The starting design is an 86-residue minibinder aimed at a MarR family transcriptional regulator from Actinomycetes, and it has no reliably modelled way of sitting on that target. Every structure and every change in binding described here is computed, not measured.

The target: MTPPMQNGHSSQDPKSARPPQIDDAQFQEFTRAVQDLLTAVRRSRGRIAGQTRPTLSLSQVQLLESLADHDTLGVSEMAEHAGVTTPTATRMLKQLERDGIVTRTRKPGDERRVEIALTQSGATLLTDHRDRLRERQLRAFRELSPDQRAVVTELTRRLSDLVDEM

The starting design: GDDDEEEEEERRRDILAAAAIAFAFNFGYIVLYYFDLIDMIEDDDDDDDEEGEEEEEEIEEEFERFLRRFILAFIRAVNEIIRERQ

Predicted complex (target, then binder):
């Protein structure tokens, strides 16, 4: 008896190196849809100057959240809590100070350190943002069935864990 | 049987509908957050120098890395929930 010695089957490795075929028109249609979505997102952010009530942007809220639990913080501490670089935090805080949302004061005994605190106006805007976000989320959440509510909650928890592990 | 298969397909459709809503909440938040950061750097005329350009590139690279991780984690989490609820 002679064992089979053939290795020329269709499961060979040469095709694993080639990328899948992509229809150029299909890819360009996808790319256009992505661009349209990004444009719509920019328009919806309400960057129109002038007549709107003062509101905090999402990145500004993230930066200021650390001040909800602390009376004052330094710029580097706020940057670390928000996950941004110190230069980025400095730019954001200049704008927020100009708008009356935070104050910057020198730390007693250390003139090189600047402490940041929320103004009353800033604290009110941060609370107002949280209330509006909660209301928006509640409105969408109510439209789900009880089983769907459980899935959304569990999916969100797993997503956090999986992203942290990657 | 056929009743079990129909119930399983309906359950899968319900999970996928909930997943789409969860995606819209999380994805939209992430996109709006990074757009705020990029716009702030672009609007600062004092930072059109080399330092500002490096910071913008760093933020864009971080966004792309996080978005890739987010998409992979989302797909994995949805598949896990579907398997567990069958």
């Amino acid at each position: 008896m002679t064992p089979p010695m053939q290795n020329g089957h269709s499961s060979q490795d040469p095709k694993s190196a080639r990328p899948p075929q992509i229809d150029d028109a299909q890819f360009q249609e996808f790319t256009r849809a992505v661009q349209d979505l990004l444009t719509a997102v920019r328009r919806s952010r309400g960057r129109i100057a002038g007549q709107t009530r003062p509101t905090l942007s999402l990145s500004q809220v993230q930066l200021l959240e650390s001040l909800a639990d602390h009376d004052t913080l330094g710029v580097s501490e706020m940057a670390e809590h928000a996950g941004v670089t110190t230069p980025t935090a400095t730019r954001m805080l200049k704008q927020l100070e100009r708008d009356g949302i935070v104050t910057r004061t020198r730390k007693p005994g250390d003139e090189r350190r600047v402490e940041i605190a929320l103004t009353q106006s800033g604290a009110t805007l941060l609370t107002d943002h949280r209330d509006r976000l909660r209301e928006r989320q509640l409105r969408a959440f109510r439209e789900l069935s009880p089983d769907q509510r459980a899935v959304v909650t569990e999916l969100t928890r797993r997503l956090s864990d999986l992203v942290d592990e990657m | 049987g056929d009743d079990d298969e129909e119930e399983e397909e309906e359950r899968r459709r319900d999970i996928l509908a909930a997943a789409a809503i969860a995606f819209a909440f999380n994805f939209g938040y992430i996109v709006l957050y990074y757009f705020d950061l990029i716009d702030m750097i672009e609007d600062d005329d004092d930072d059109d120098d080399e330092e500002g350009e490096e910071e913008e590139e760093e933020i864009e690279e971080e966004f792309e890395r996080f978005l890739r991780r987010f998409i992979l984690a989302f797909i994995r989490a949805v598949n896990e929930i579907i398997r567990e609820r069958q």

Each mutant is built from the best design so far and compared with it. Substitutions are always in the binder.

Does Ile41 to Tyr favour binding or disfavour it? The prediction favours it. The binder now settles into a defined position, with Tyr41, on its first helix, hydrogen bonding to the target's Thr88 and lying against its Arg91. Isoleucine has no hydroxyl to offer, so this pairing of a polar tip and a flat ring plausibly provides an anchor. Tyr41 is carried forward.

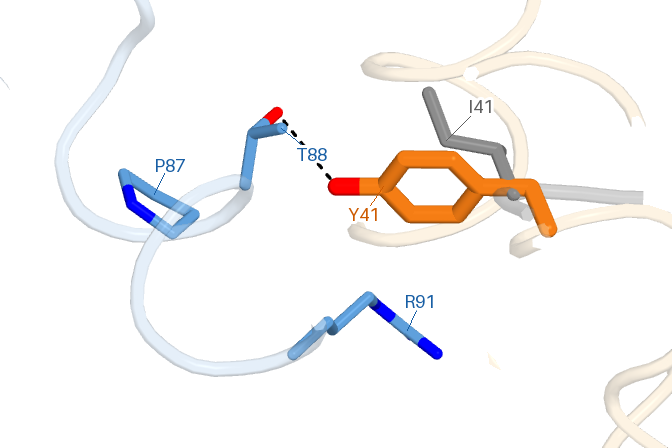
Ile41 to Tyr near the target's Pro87, Thr88 and Arg91, with the old side chain in gray, the new one in orange and the target's residues in blue. Throughout, dashed lines are the polar contacts of just the one model drawn; the discussion ignores those that don't recur across predictions.

Would you keep the Phe35 to Gln mutant or drop it? Either way; predicted binding hardly shifts. On the first helix, Phe35 rests against the target's Leu38, Val41, Arg42 and Arg45, whereas glutamine only grazes Arg42. The ring seems less important than its contacts suggest. With nothing gained, Phe35 stays.

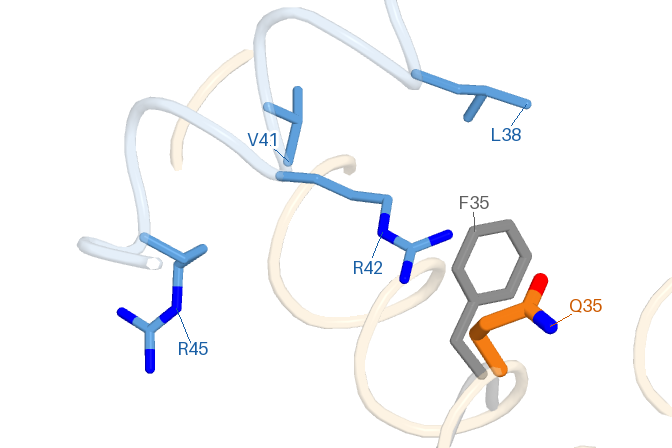
Phe35 to Gln beside the target's Leu38, Val41, Arg42 and Arg45.

Do Phe25 to Leu, Asn26 to Asp and Ile38 to Ser raise, lower or preserve binding? They lower it sharply in the model, which can no longer place the binder reliably. All three are on the first helix. Phe25 had leaned on the target's Gln137, Asn26 had brushed its Thr156 and Leu159, and Ile38 its Arg42. Shrinking two hydrophobic side chains or adding a charge near a leucine could be costly, but the effects cannot be separated.

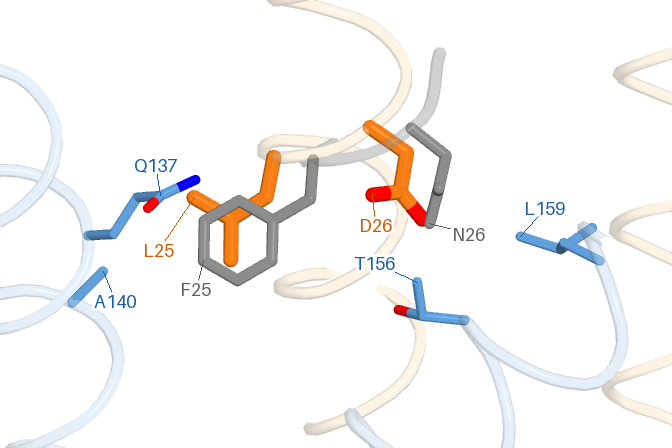
Phe25 to Leu and Asn26 to Asp, with the target's Gln137, Ala140, Thr156 and Leu159.

Is the combination of Ala19 to Arg, Ile21 to Val and Leu37 to Thr beneficial, detrimental or neutral? Strongly detrimental, by prediction, and no dependable binding position remains. Along the first helix, Ala19 had just reached the target's Leu155, Ile21 had met its Leu144, and Leu37 its Ser59 and Met92. A bulky charge and two shorter side chains may all suit these largely greasy neighbours poorly, though none can be blamed alone.

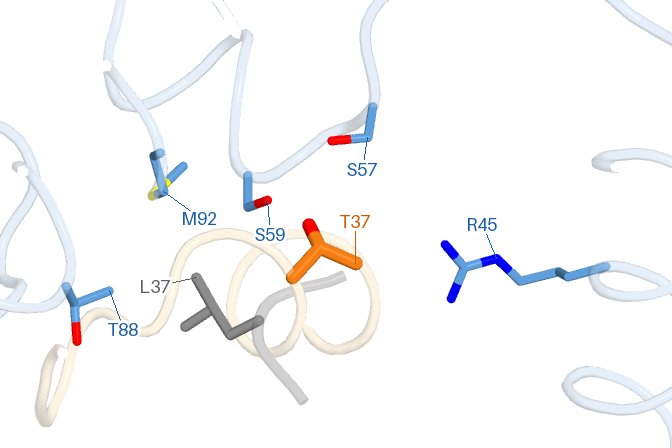
Leu37 to Thr, laid onto the earlier design's pose, with the target's Arg45, Ser57, Ser59, Thr88 and Met92.

Do Ile21 to Tyr and Leu72 to Trp damage binding? They don't; computed binding is stable. Tyr21 extends beyond the target's Leu144 to its Ala140, Phe141 and Val152. On the second helix, Trp72 meets the target's Met166, where leucine had only skimmed its Phe27. Meanwhile the binder's Tyr29 loses a hydrogen bond to the target's Gln62. The larger rings fit without a net gain, and neither is kept.

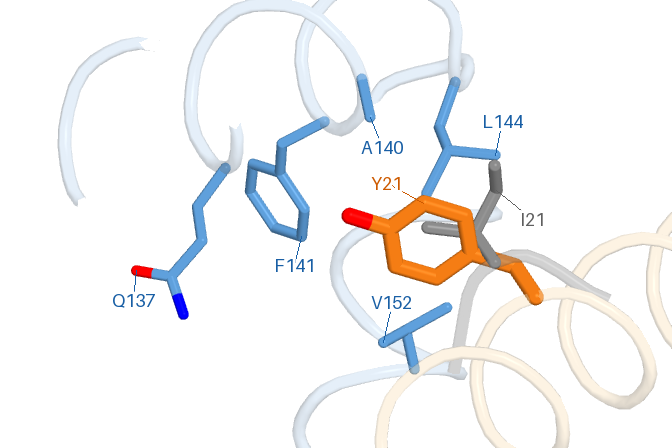
Ile21 to Tyr among the target's Gln137, Ala140, Phe141, Leu144 and Val152.

How does Asp36 to Thr change affinity? It is predicted to lower it. Asp36, on the first helix, forms a salt bridge with the target's Arg45 and hydrogen bonds to its Ser57 and the backbone of Leu58 and Ser59. Threonine merely rests against the target's Ser59 and Gln62, and the binder shifts. A neutral side chain apparently cannot replace a carboxylate that satisfies so many partners, so Asp36 stays.

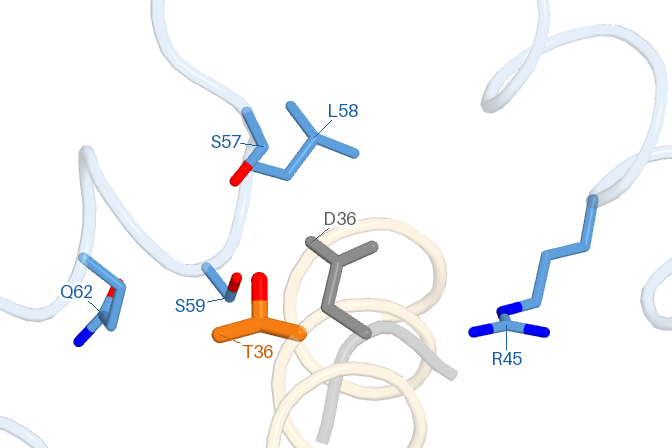
Asp36 to Thr with the target's Arg45, Ser57, Leu58, Ser59 and Gln62.

Does Asp44 to Glu favour binding or disfavour it? Neither, the model suggests. Asp44, in the loop between the binder's helices, pairs with the target's Arg91, while the longer glutamate finds no lasting partner. That salt bridge seems to be worth little, perhaps because a loop is flexible. The substitution is not kept.

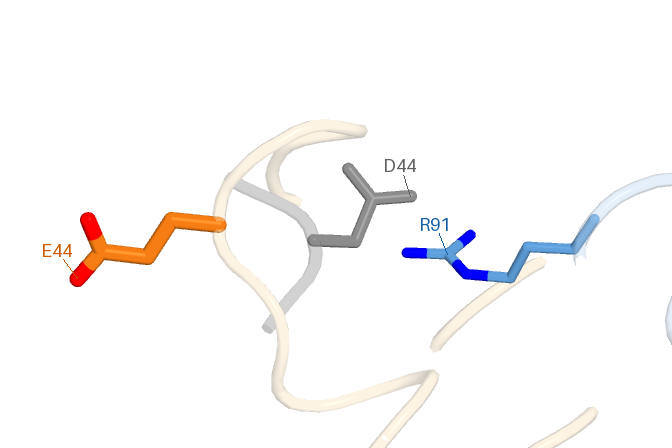
Asp44 to Glu near the target's Arg91.

Would you keep a mutant with Phe27 to His and Leu67 to Ala? Drop it; predicted binding suffers, and the binder's placement becomes uncertain. Phe27, on the first helix, had lain against the target's Leu38, and Leu67, on the second, had lightly touched its Val34 and Leu38. Both substitutions take hydrophobic surface away from the same oily patch, which may explain their joint effect.

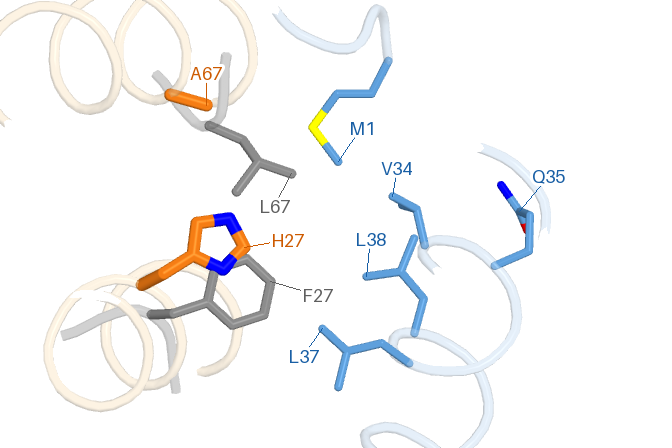
Phe27 to His and Leu67 to Ala, with the target's Met1, Val34, Gln35, Leu37 and Leu38.

Do Ala22 to Val and Tyr33 to Phe raise, lower or preserve binding? They raise predicted binding by a large margin. Both are on the first helix. Val22 keeps alanine's contact with the target's Leu155 and adds Val152, while Phe33 sits against the target's Ser59 and Gln62 as tyrosine did. The binder's Arg69 also gains a hydrogen bond to the backbone of the target's Met166, though a few contacts elsewhere lapse. Fuller hydrophobic packing and shedding a hydroxyl could each help. Both substitutions are carried forward.

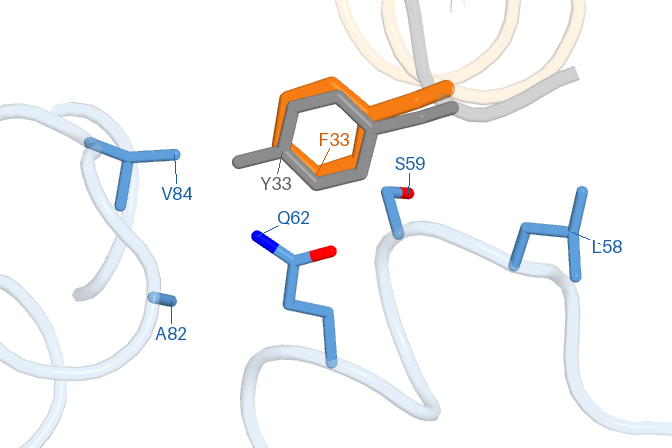
Tyr33 to Phe with the target's Leu58, Ser59, Gln62, Ala82 and Val84.

Is Tyr29 to Glu beneficial, detrimental or neutral? Neutral, as modelled. At this first-helix position, glutamate still touches the target's Leu58 but gives up tyrosine's hydrogen bond to Gln62. That bond looks dispensable, though with no improvement Tyr29 remains.

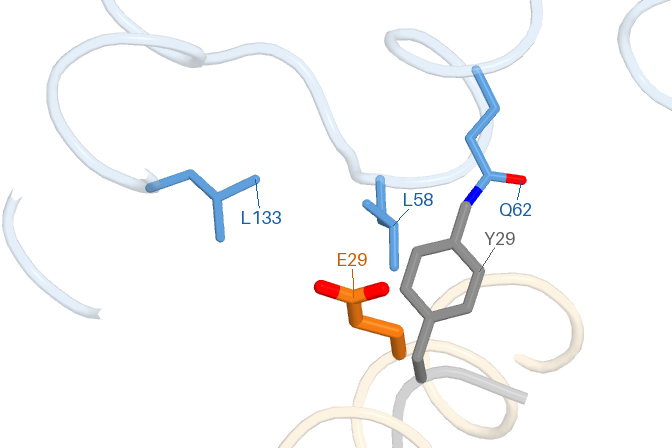
Tyr29 to Glu beside the target's Leu58, Gln62 and Leu133.

Do Asp36 to Tyr and Glu55 to Tyr damage binding? They do; predicted binding suffers badly, and the model finds no convincing arrangement. Asp36 had held its network around the target's Arg45 and Ser59, while Glu55, on the second helix, had hydrogen bonded to the target's Thr85 and Thr88. Bulky neutral rings probably cannot reproduce these bonds. The result agrees with the threonine mutant at position 36, but leaves Glu55's own importance unsettled.

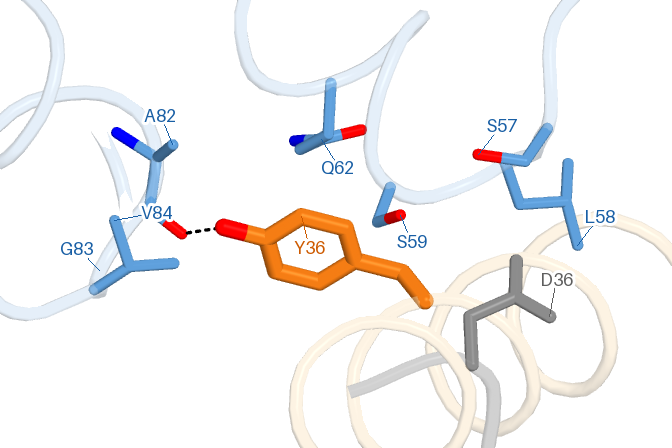
Asp36 to Tyr with the target's Ser57, Leu58, Ser59, Gln62, Ala82, Gly83 and Val84.

How do Asp14 to Glu and Phe33 to Trp change affinity? They are expected to lower it greatly. Early in the first helix, Glu14 loses aspartate's contact with the target's Gln148. Trp33 stays against the target's Ser59 and Gln62 and even adds a hydrogen bond to Gln62, but the binder's Tyr29 loses its bond there, and its Asp39 loses a salt bridge to the target's Arg42. Tryptophan may be too bulky, although these contacts don't fully explain the drop.

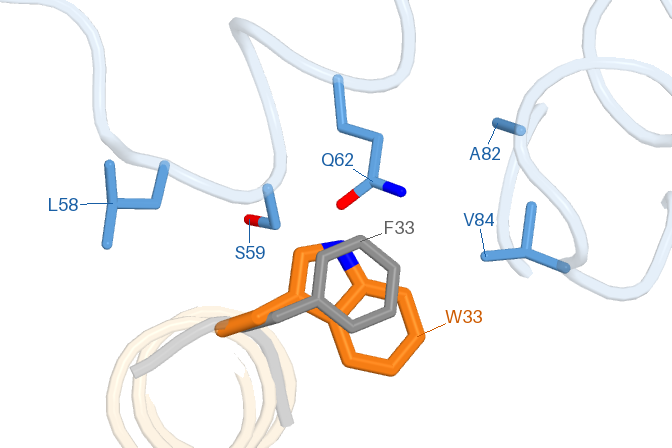
Phe33 to Trp with the target's Leu58, Ser59, Gln62, Ala82 and Val84.

Do Leu32 to Thr, Phe33 to Tyr and Phe35 to Leu favour binding or disfavour it? Neither, it seems from the prediction. Among these first-helix neighbours, Thr32 keeps the target's Arg45 and Leu58 but lets go of Val41, which Leu35 picks up alongside Arg42. Tyr33 has the same partners as phenylalanine. Tolerance of the returning hydroxyl hints that Val22 drove the earlier gain, though the other substitutions could mask a cost. This mutant is set aside.

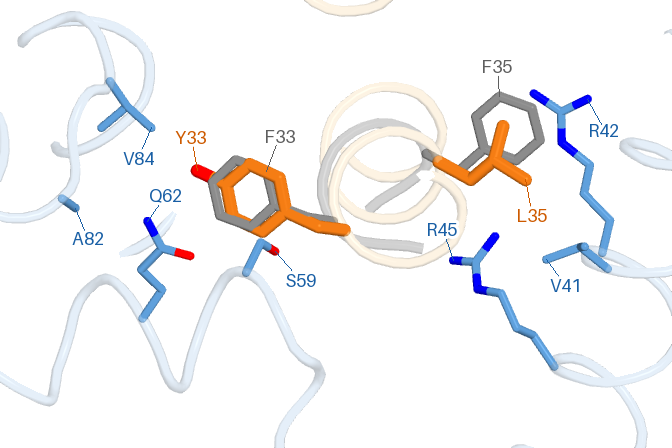
Phe33 to Tyr and Phe35 to Leu, with the target's Val41, Arg42, Arg45, Ser59, Gln62, Ala82 and Val84.

Would you keep a mutant with Phe33 to Ile and Asp39 to Leu? Drop it; computed binding falls steeply. Ile33 still touches the target's Ser59 and Gln62 and adds Leu58. Further along the helix, Leu39 lies against the target's Arg42 and Arg45, where aspartate had formed salt bridges with both. Leaving those charges without this partner is a likely cost, and losing the flat ring may be another.

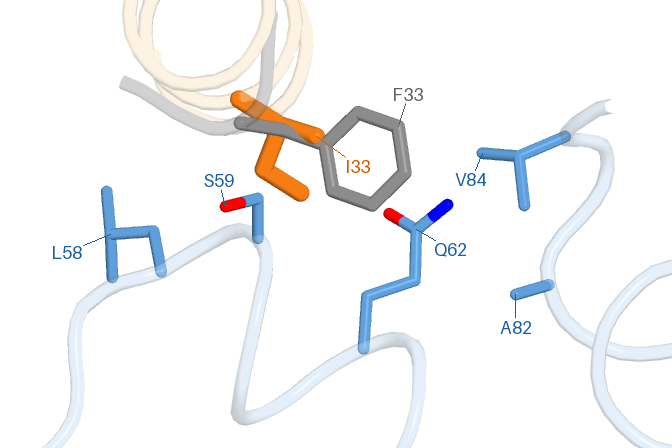
Phe33 to Ile with the target's Leu58, Ser59, Gln62, Ala82 and Val84.

Do Asp4 to Glu, Asp14 to Val and Leu32 to Thr raise, lower or preserve binding? They raise it, according to the model. Position 4, near the start of the first helix, has no lasting target contact either way. Val14 touches the target's Asp147 as well as Gln148, and Thr32 again keeps the target's Arg45 and Leu58 while releasing Val41. Removing a negative charge near Asp147 could help, and would fit the poor showing of the Glu14 mutant, but no substitution is isolated. All three are kept.

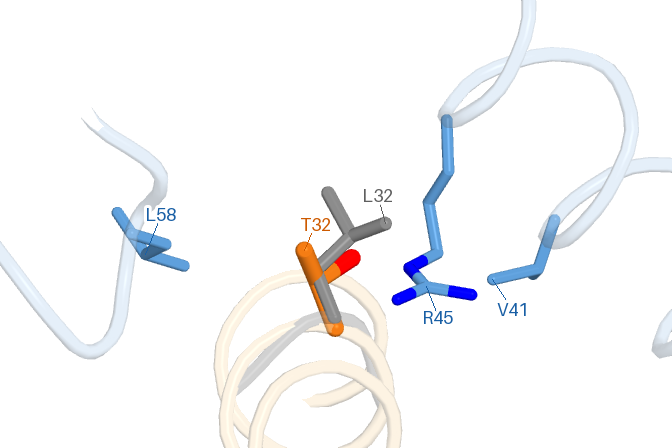
Leu32 to Thr beside the target's Val41, Arg45 and Leu58.

That mutant is the best design overall, with a confidently modelled interface and far better predicted binding than the start. It carries Glu4, Val14, Val22, Thr32, Phe33 and Tyr41.

The final design: GDDEEEEEEERRRVILAAAAIVFAFNFGYIVTFYFDLIDMYEDDDDDDDEEGEEEEEEIEEEFERFLRRFILAFIRAVNEIIRERQ

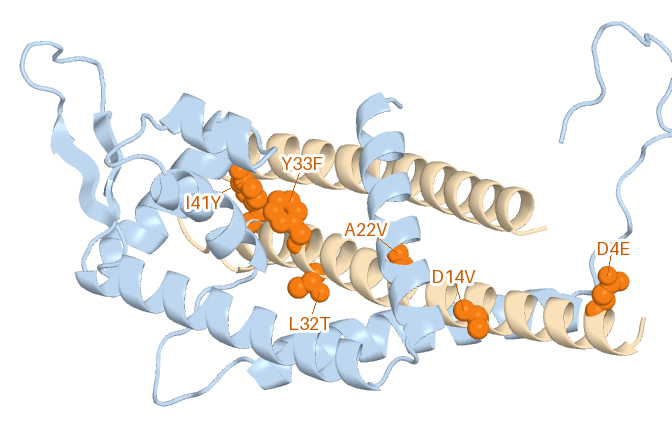
The whole final complex, with the target in pale blue, the binder in pale orange and the side chains that differ from the start as orange spheres.

So what does this target want? The predictions most clearly favour two polar anchors on the binder, each tested alone: tyrosine at 41, against the target's Thr88 and Arg91, and aspartate at 36, between its Arg45 and the backbone of Leu58 and Ser59. Evidence from combined substitutions also favours an acid at 39 facing the target's arginines, phenylalanine or tyrosine at 33, valine at 14 and 22, and hydrophobic side chains at 27 and 37. The binder's second helix supplies further modelled contacts, mostly untested: Glu55 bonds to the target's threonines, Phe66, Phe70, Ala73, Phe74, Val78 and Ile81 cover the target's stretch from Leu155 to Val163, and Glu80, Glu84 and Arg85 pair with its Arg158 and Glu154.

Binder positions 29, 35 and 44 look forgiving. The predictions argue against neutralising Asp36 and, more tentatively, against removing the other acids at 39 and 55, trimming hydrophobic contacts, or putting tryptophan or isoleucine at 33.